# Editing a nanobody against a bacterial universal stress protein

A loop proline, flanked by a leucine and a glycine, marked the site studied on this bacterial universal stress protein. Around it lay a helix and two further loops. All structures and effects on binding came from computation, not experiment.

Target: MVKYTHILVASDFTDNSGMVIKKAEELAKQMGSHLSLLHVVEPLPGYGYAFVGSAEIELQLVEEAKRQLAKLGKQLNVKDNDQYVEVGPTKIEITRVAEEIGADLIIVGSHGRHGLSNLLGSTANAVIHNADCDVLTVRLKDKI

Starting nanobody: EVQLVESGGGLVQAGGSLRLSCVASGINSNLDFAAWYRQPPGNERDWVATIQGILKAYADSVKGRFTVSRDNAKNTLYLQMNSLEPEDTATYYCWDMEAKIWGQGTLVTVSS

Co-folded model of the target and the binder:
């Protein structure tokens, strides 16, 4: 029987992320797994002050992400030390963090931006190809 | 093909308010991760505000006066601009971070 001991779930803080988080919580409870939370802040385009002031912008987004993850962590009983906010390309940072913390399962949303739940999004696709551990993609269905 | 169309610009007196809209169209459009930039006459585009999911960030020059928001059902990004100053005069552009495209811009002129 496959048992996961450390699950990393990535949240993009969109309307659909609640479904991904709920699935991760359910699996972690069923298996007695350690649960870690990740949000990746994507860099802004380098245009005008974006290049020079990008540290200020990233600082604001990181601080907001930390606050939002703390709220979610309290709801899910996930400690601050198991909450990660990273800056970089999402598809790279998810797999890098999973490897760094020793996660044996990554949970991400399958897609939602293009309207079809049977299409795999670019982030999920990249994570599946690059991860050294199992990946679960949660189908992001429109409300029935 | 994704297109972004800004609207809501115009002439307003200092102290006034405007709400800008950016409507995304196309099957690949998504404004969950988006930003507002502005280009003052004769200058480069400057960052104004960013939304990434529920996260929001603002340039110091507009903090407390401008609010970025999004309506998922309408695929529309908004910029509510209050307490406008002549220095806010610029063409305002919407940027979709996923599609990496700009809108055509909407001109805001703030008179003293």
């Amino acid at each position: 029987m496959v048992k996961y001991t450390h699950i990393l779930v990535a949240s993009d803080f969109t309307d659909n992320s609640g479904m991904v988080i709920k699935k991760a919580e359910e699996l972690a409870k069923q298996m007695g797994s350690h649960l870690s939370l990740l949000h990746v802040v994507e860099p802004l385009p380098g245009y005008g002050y974006a290049f020079v002031g990008s540290a200020e912008i990233e600082l604001q987004l990181v601080e907001e992400a930390k606050r939002q993850l703390a709220k979610l962590g309290k709801q899910l009983n996930v400690k601050d030390n198991d909450q990660y906010v990273e800056v970089g390309p999402t598809k790279i940072e998810i797999t890098r963090v999973a490897e760094e913390i020793g996660a044996d399962l990554i949970i991400v949303g399958s897609h939602g931006r293009h309207g079809l739940s049977n299409l795999l999004g670019s982030t999920a696709n990249a994570v599946i190809h690059n991860a050294d551990c199992d990946v679960l993609t949660v189908r992001l269905k429109d409300k029935i | 093909e994704v297109q972004l169309v800004e609207s809501g610009g115009g002439l307003v007196q200092a102290g006034g308010s405007l709400r800008l809209s950016c409507v995304a169209s196309g099957i690949n459009s998504n404004l969950d991760f988006a930003a507002w930039y502005r280009q003052p006459p004769g200058n480069e585009r400057d960052w104004v505000a960013t939304i990434q999911g529920i996260l929001k960030a603002y340039a110091d020059s507009v903090k407390g006066r401008f609010t970025v928001s999004r309506d998922n059902a309408k695929n529309t990004l908004y910029l509510q601009m209050n307490s406008l100053e002549p220095e806010d005069t610029a063409t305002y552009y919407c940027w979709d971070m996923e599609a990496k495209i700009w809108g055509q811009g909407t001109l805001v002129t703030v008179s003293s």

Numbering ran sequentially along each chain, with no antibody scheme, and residues belong to the binder unless marked as the target's. At the start, CDR1 lay against target D12 and T14, CDR2 reached from target F13 to the helix around Q60, and CDR3 met target L44 and P45. Each round edited the incumbent, the best design so far.

Round 1. G53V added a side chain to a CDR2 glycine that had only grazed target D12, F13 and T14. What it did, in the prediction, was boost binding, and the variant became the incumbent. V53 packed against target F13 and T14. Filling that space with a small hydrophobic group probably outweighed the loss of a backbone hydrogen bond between I54 and target F13.

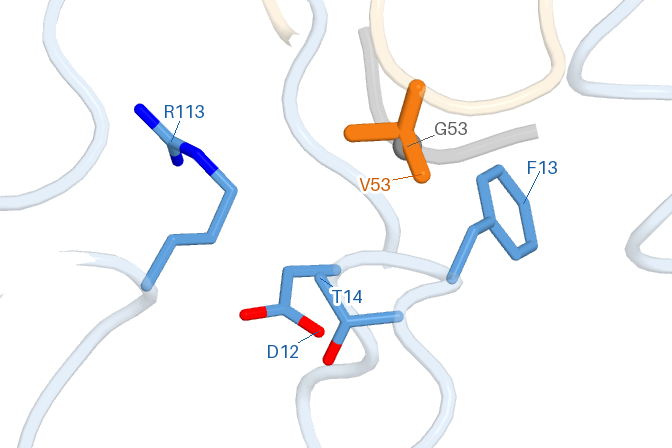
G53V beside target D12, F13, T14 and R113, with the old residue gray, the new one orange and the target blue. Throughout, dashed lines are the polar contacts of just the one model drawn; the description keeps to bonds found in a majority of the models.

Round 2. A57D put a carboxylate where a CDR2 alanine had rested on target Q60 and L61. It was predicted to leave the binder holding the target far less tightly, and was dropped. No reliable pose emerged, so the cause could only be guessed: a charge may have been costly to bury against the helix.

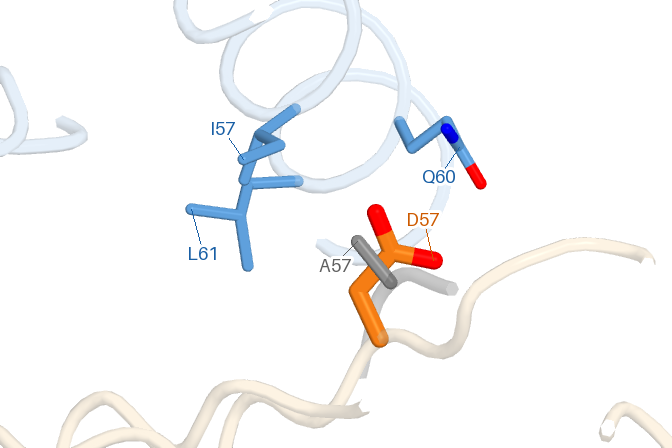
A57D beside target I57, Q60 and L61.

Round 3. D32Y+M97F replaced a CDR1 aspartate salt-bridged to target R113 and a CDR3 methionine lying on target L44 and P45. Following these edits, the modelled complex was more stable, and both were carried forward. Y32 stayed against target R113 without the salt bridge, and F97 kept the methionine's partners. Aromatic rings plausibly suited the arginine and proline surfaces, though neither edit was tested alone.

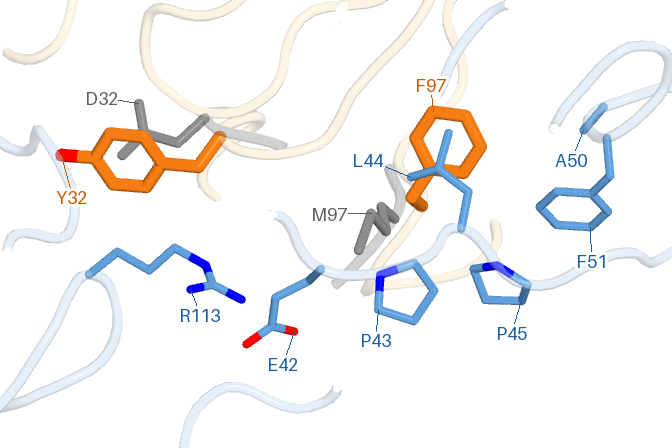
D32Y+M97F with target L44, P45 and R113.

Round 4. T50S+V53Y altered two CDR2 residues, T50 on target I57 and V53 on target F13 and T14. Their predicted effect was to reduce binding, so the incumbent stayed. S50 hardly reached target I57, and Y53 packed against target T14 but no longer F13. The missing methyl group or the oversized ring could have been responsible.

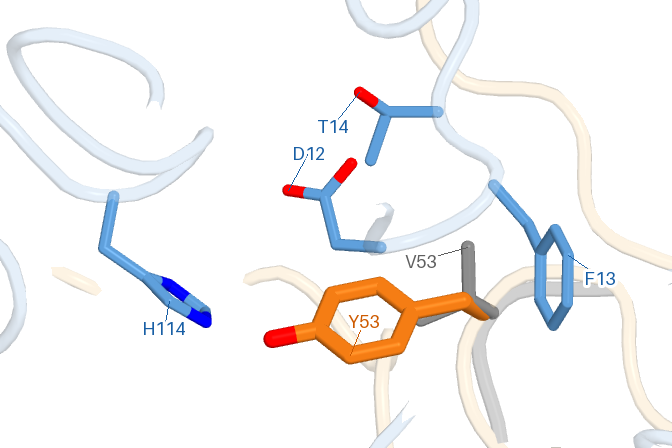
V53Y near target D12, F13, T14 and H114.

Round 5. N30L+Y32I+F33L+I54V changed CDR1 and CDR2. N30 had hydrogen-bonded to target H114 and the R113 backbone, Y32 had touched target R113, F33 target E42 and R113, and I54 target F13 and Q68. The set left the binder with a looser predicted grip and was discarded. L30 made no lasting contact, I32 and L33 touched only target R113, and V54 lost target Q68. The cost may have been spread over these losses.

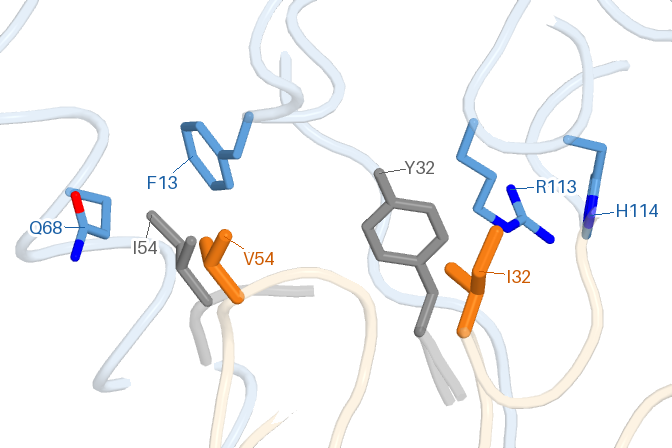
Y32I+I54V with target F13, Q68, R113 and H114.

Round 6. K56R+E98D kept both charges. K56 in CDR2 had skimmed the target helix, while E98 in CDR3 had formed a salt bridge with target R113 and a hydrogen bond with target H114. Following the edits, the computed complex was about equally stable, and the incumbent stood. R56 remained peripheral and D98 preserved both polar links, which probably explained the tie.

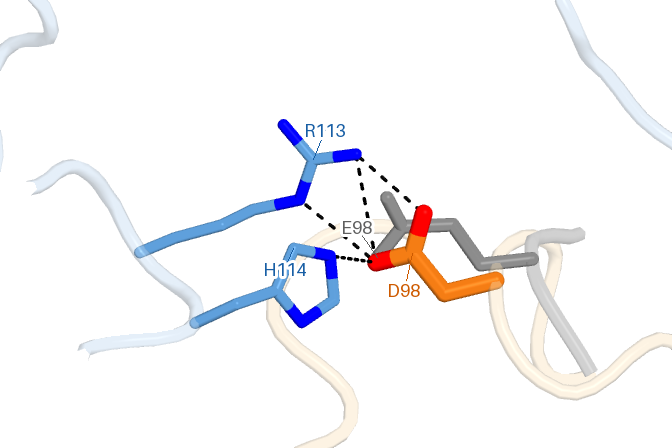
E98D beside target R113 and H114.

Round 7. N28S+A57P+W95N+F97V spanned all three CDRs. N28 had brushed target H114, A57 had nestled against target I57, Q60 and L61, W95 against target A50, and F97 against target L44 and P45. What the set did was sharply reduce predicted binding, and it was rejected. S28 had no stable contact, P57 lost target I57, N95 lost target A50, and V97 lost target L44. Removing both CDR3 rings was a likely cause, as was proline's constraint on the backbone.

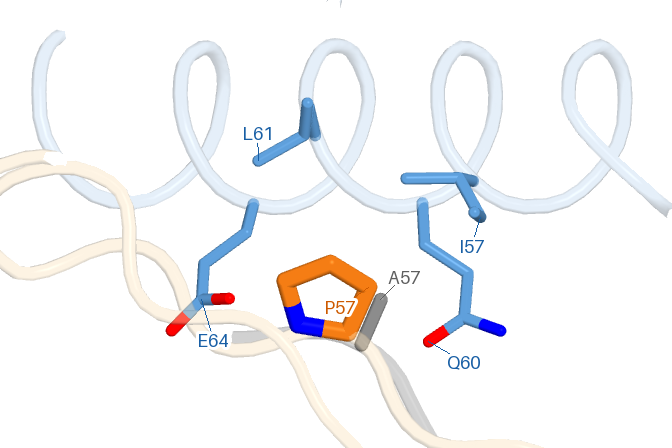
A57P against target I57, Q60, L61 and E64.

Round 8. N30V+Y32R+F33I+F97Y replaced the CDR1 residues facing target E42, R113 and H114, and the ring on target L44 and P45. The binder was expected to hold about as tightly as before, and the incumbent was retained. V30 lost the asparagine's hydrogen bonds, R32 packed against target R113 despite their like charges, and I33 kept target E42. Y97 still covered target L44 and P45. The contacts did not explain why the apparent CDR1 penalties had no net cost.

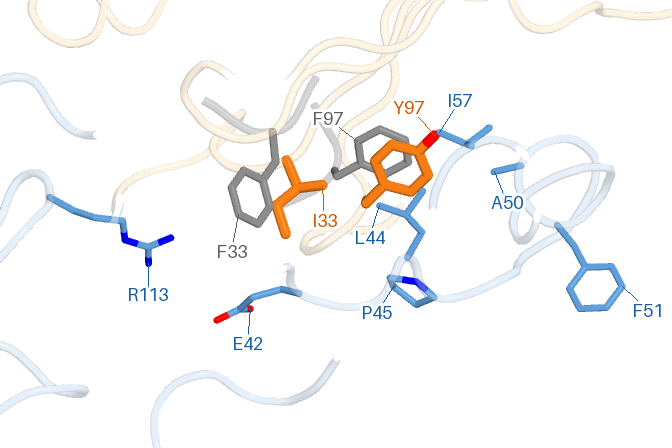
F33I+F97Y with target E42, L44, P45 and R113.

Round 9. Q52E+L55F edited CDR2, where Q52 had hydrogen-bonded to the target E42 backbone and touched target L61, and L55 had lain among target F13, E64 and A65. Following this pair, the modelled complex was less stable, and neither edit was kept. F55 reached additionally to target H39 and Q68, but E52 lost the hydrogen bond. Trading an amide donor for a negative charge near a target glutamate may have outweighed the added packing.

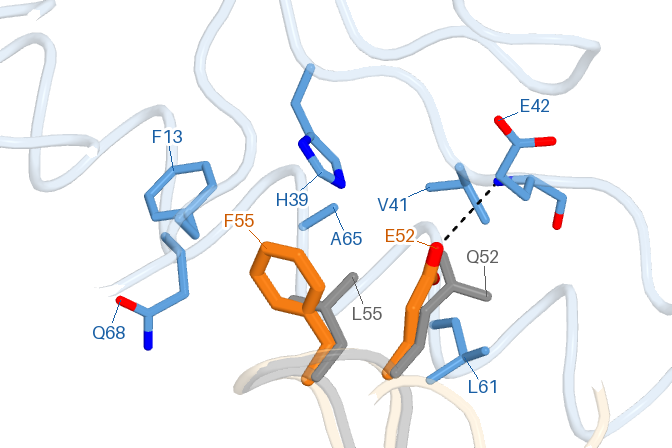
Q52E+L55F among target F13, H39, E42, L61 and Q68.

Round 10. Y32D+F33Y+V53N+F97N made four positions more polar. Y32 had met target R113, F33 target E42 and R113, V53 target F13 and T14, and F97 target L44 and P45. The computed effect was weaker binding, leaving the incumbent in place. Y33 and N53 gained hydrogen bonds to the target backbone at E42 and D12, respectively, but D32 and N97 scarcely touched the target. The new bonds apparently did not repay the lost packing.

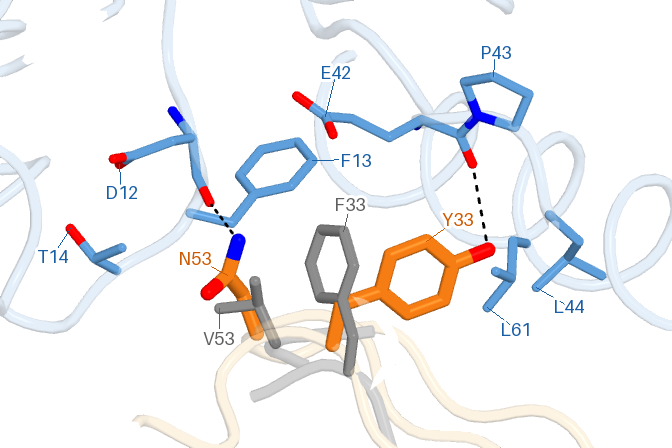
F33Y+V53N with target D12, F13, E42 and L61.

Round 11. N30T+W95F+F97Y+E98P replaced N30 and E98, both with polar links to target R113 and H114, along with W95 on target A50 and F97 on target L44 and P45. The set was predicted to leave the binder attached more tightly, and this became the incumbent. T30 and P98 gave up the polar links, while F95 and Y97 kept their predecessors' partners. Y32 gained a hydrogen bond and packing with target E42, and F33 reached target P43. Closer seating on that loop may have helped, but no single edit could be credited.

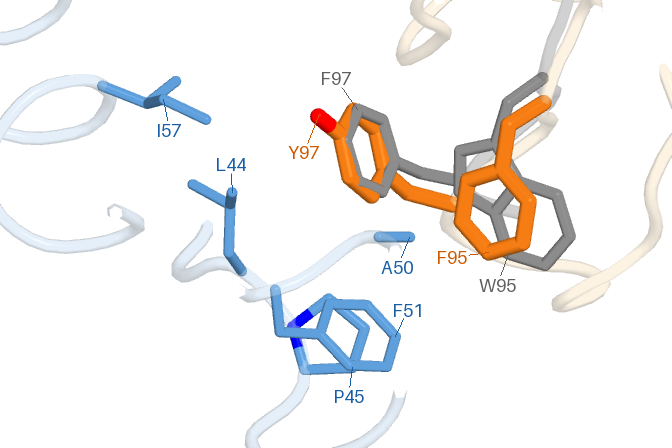
W95F+F97Y by target L44, P45, A50 and F51.

Round 12. T50I exchanged a threonine lying against target I57 for a larger, nonpolar residue. Afterwards, the predicted complex was about as stable as before, and the edit was not adopted. I50 touched target L44 as well as I57, suggesting that there was room here but little to gain by filling it.

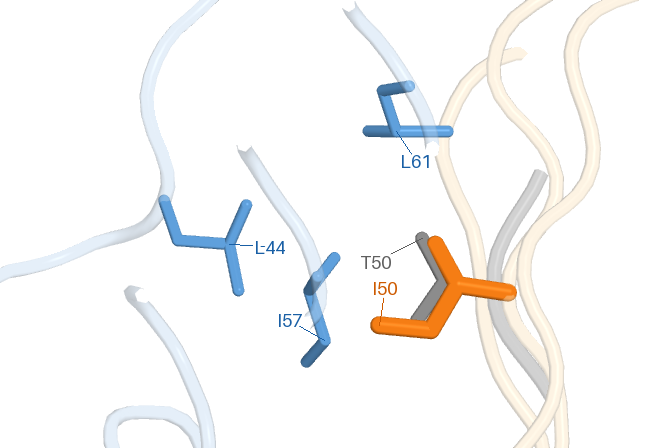
T50I near target L44, I57 and L61.

Round 13. Y32D+Y97S replaced two tyrosines: Y32, hydrogen-bonded to target E42 and packed against it and target R113, and Y97, on target L44 and P45. What the pair did was lower predicted binding, so the incumbent remained. The pose shifted, D32 had no persistent contact, and S97 kept only target P45. F33 also lost target P43 and L44, and framework Y37 its hydrogen bond to the target A50 backbone. The rings may have steadied these other contacts.

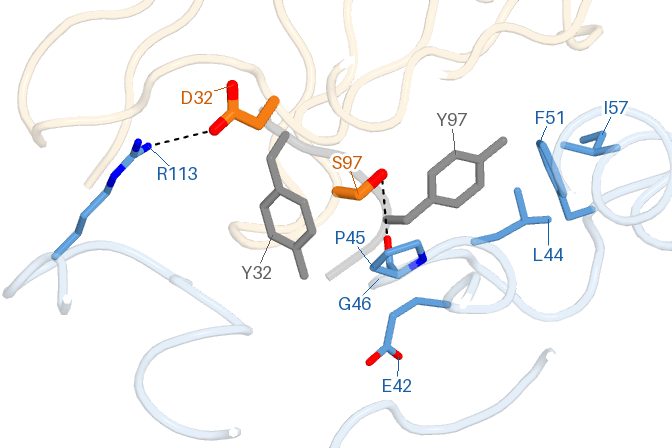
Y32D+Y97S with target E42, L44, P45 and R113.

Round 14. Y32F+Y97S edited the same tyrosines on the same target surfaces, this time keeping a ring at position 32. It left the binder less tightly bound in the model, and was set aside. F32 found no steady partner, S97 only grazed target P45, and the same F33 and Y37 contacts disappeared. The shared Y97S was the simplest suspect, although both variants also lacked the Y32 hydroxyl.

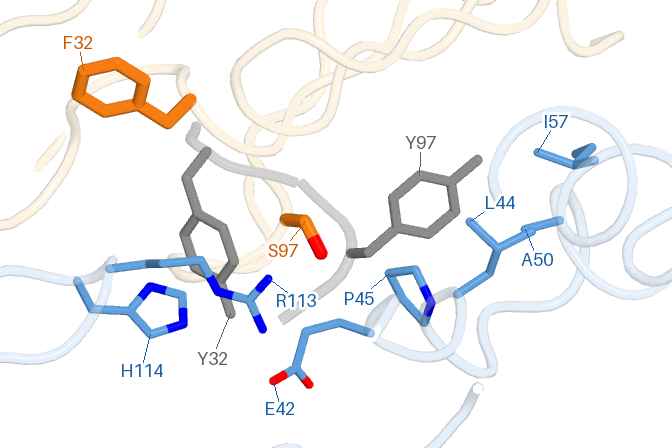
Y32F+Y97S with target E42, L44, P45, A50 and R113.

Round 15. Q52V+V53N+K56T+K100G changed CDR2 and CDR3. Q52 had packed against target V41 and E42 and bonded to the latter's backbone, V53 had met target F13, T14 and R113, K56 had skimmed the target helix, and K100 had lain on target P45. Following these edits, the computed complex was less stable, and the incumbent held. V52 touched only target L61, the other new residues made glancing contact, and Y32 and F33 both lost target E42. Weaker anchoring around that glutamate probably contributed.

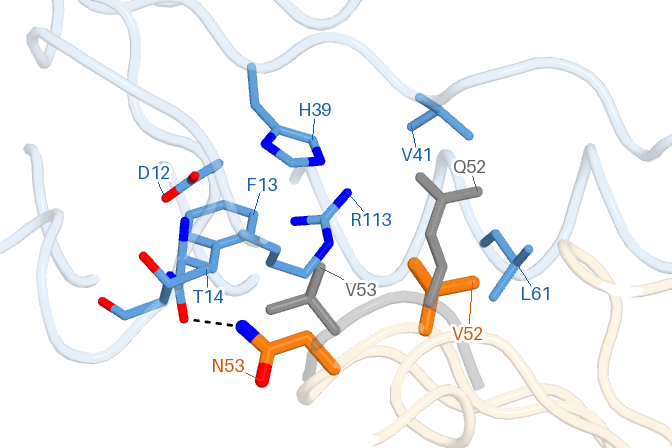
Q52V+V53N among target D12, F13, T14, V41 and L61.

The best design was the one from round 11, with far better predicted binding than the start and a confidently modelled interface. It carried N30T+D32Y+G53V+W95F+M97Y+E98P.

Final nanobody: EVQLVESGGGLVQAGGSLRLSCVASGINSTLYFAAWYRQPPGNERDWVATIQVILKAYADSVKGRFTVSRDNAKNTLYLQMNSLEPEDTATYYCFDYPAKIWGQGTLVTVSS

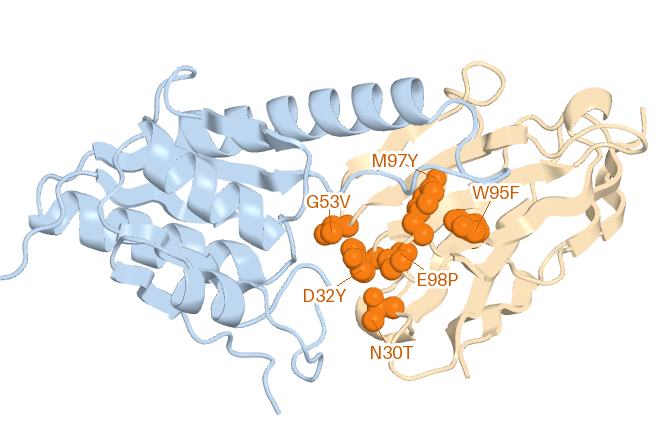
The final complex, with the target pale blue, the binder pale orange and side chains that differ from the start as orange spheres.

The predictions favored close packing over the target loop from E42 to P45. That meant phenylalanine or tyrosine at binder position 97 on target L44 and P45, with Y32, F33 and the Q52 amide gathered around target E42, though CDR1 tolerated one substantial rewrite. They also favored valine at 53 against target F13 and T14, the only gain traced to a single edit, and a small alanine at 57 against the helix. An aromatic at 95 and the aliphatic I54 and L55 extended the packing, whereas salt bridges to target R113 appeared dispensable. The predictions argued most directly against aspartate at 57. On the less certain evidence of combined edits, they also disfavored proline at 57, small side chains at 97, tyrosine or asparagine at 53, and loss of the hydrogen-bond donor at 52.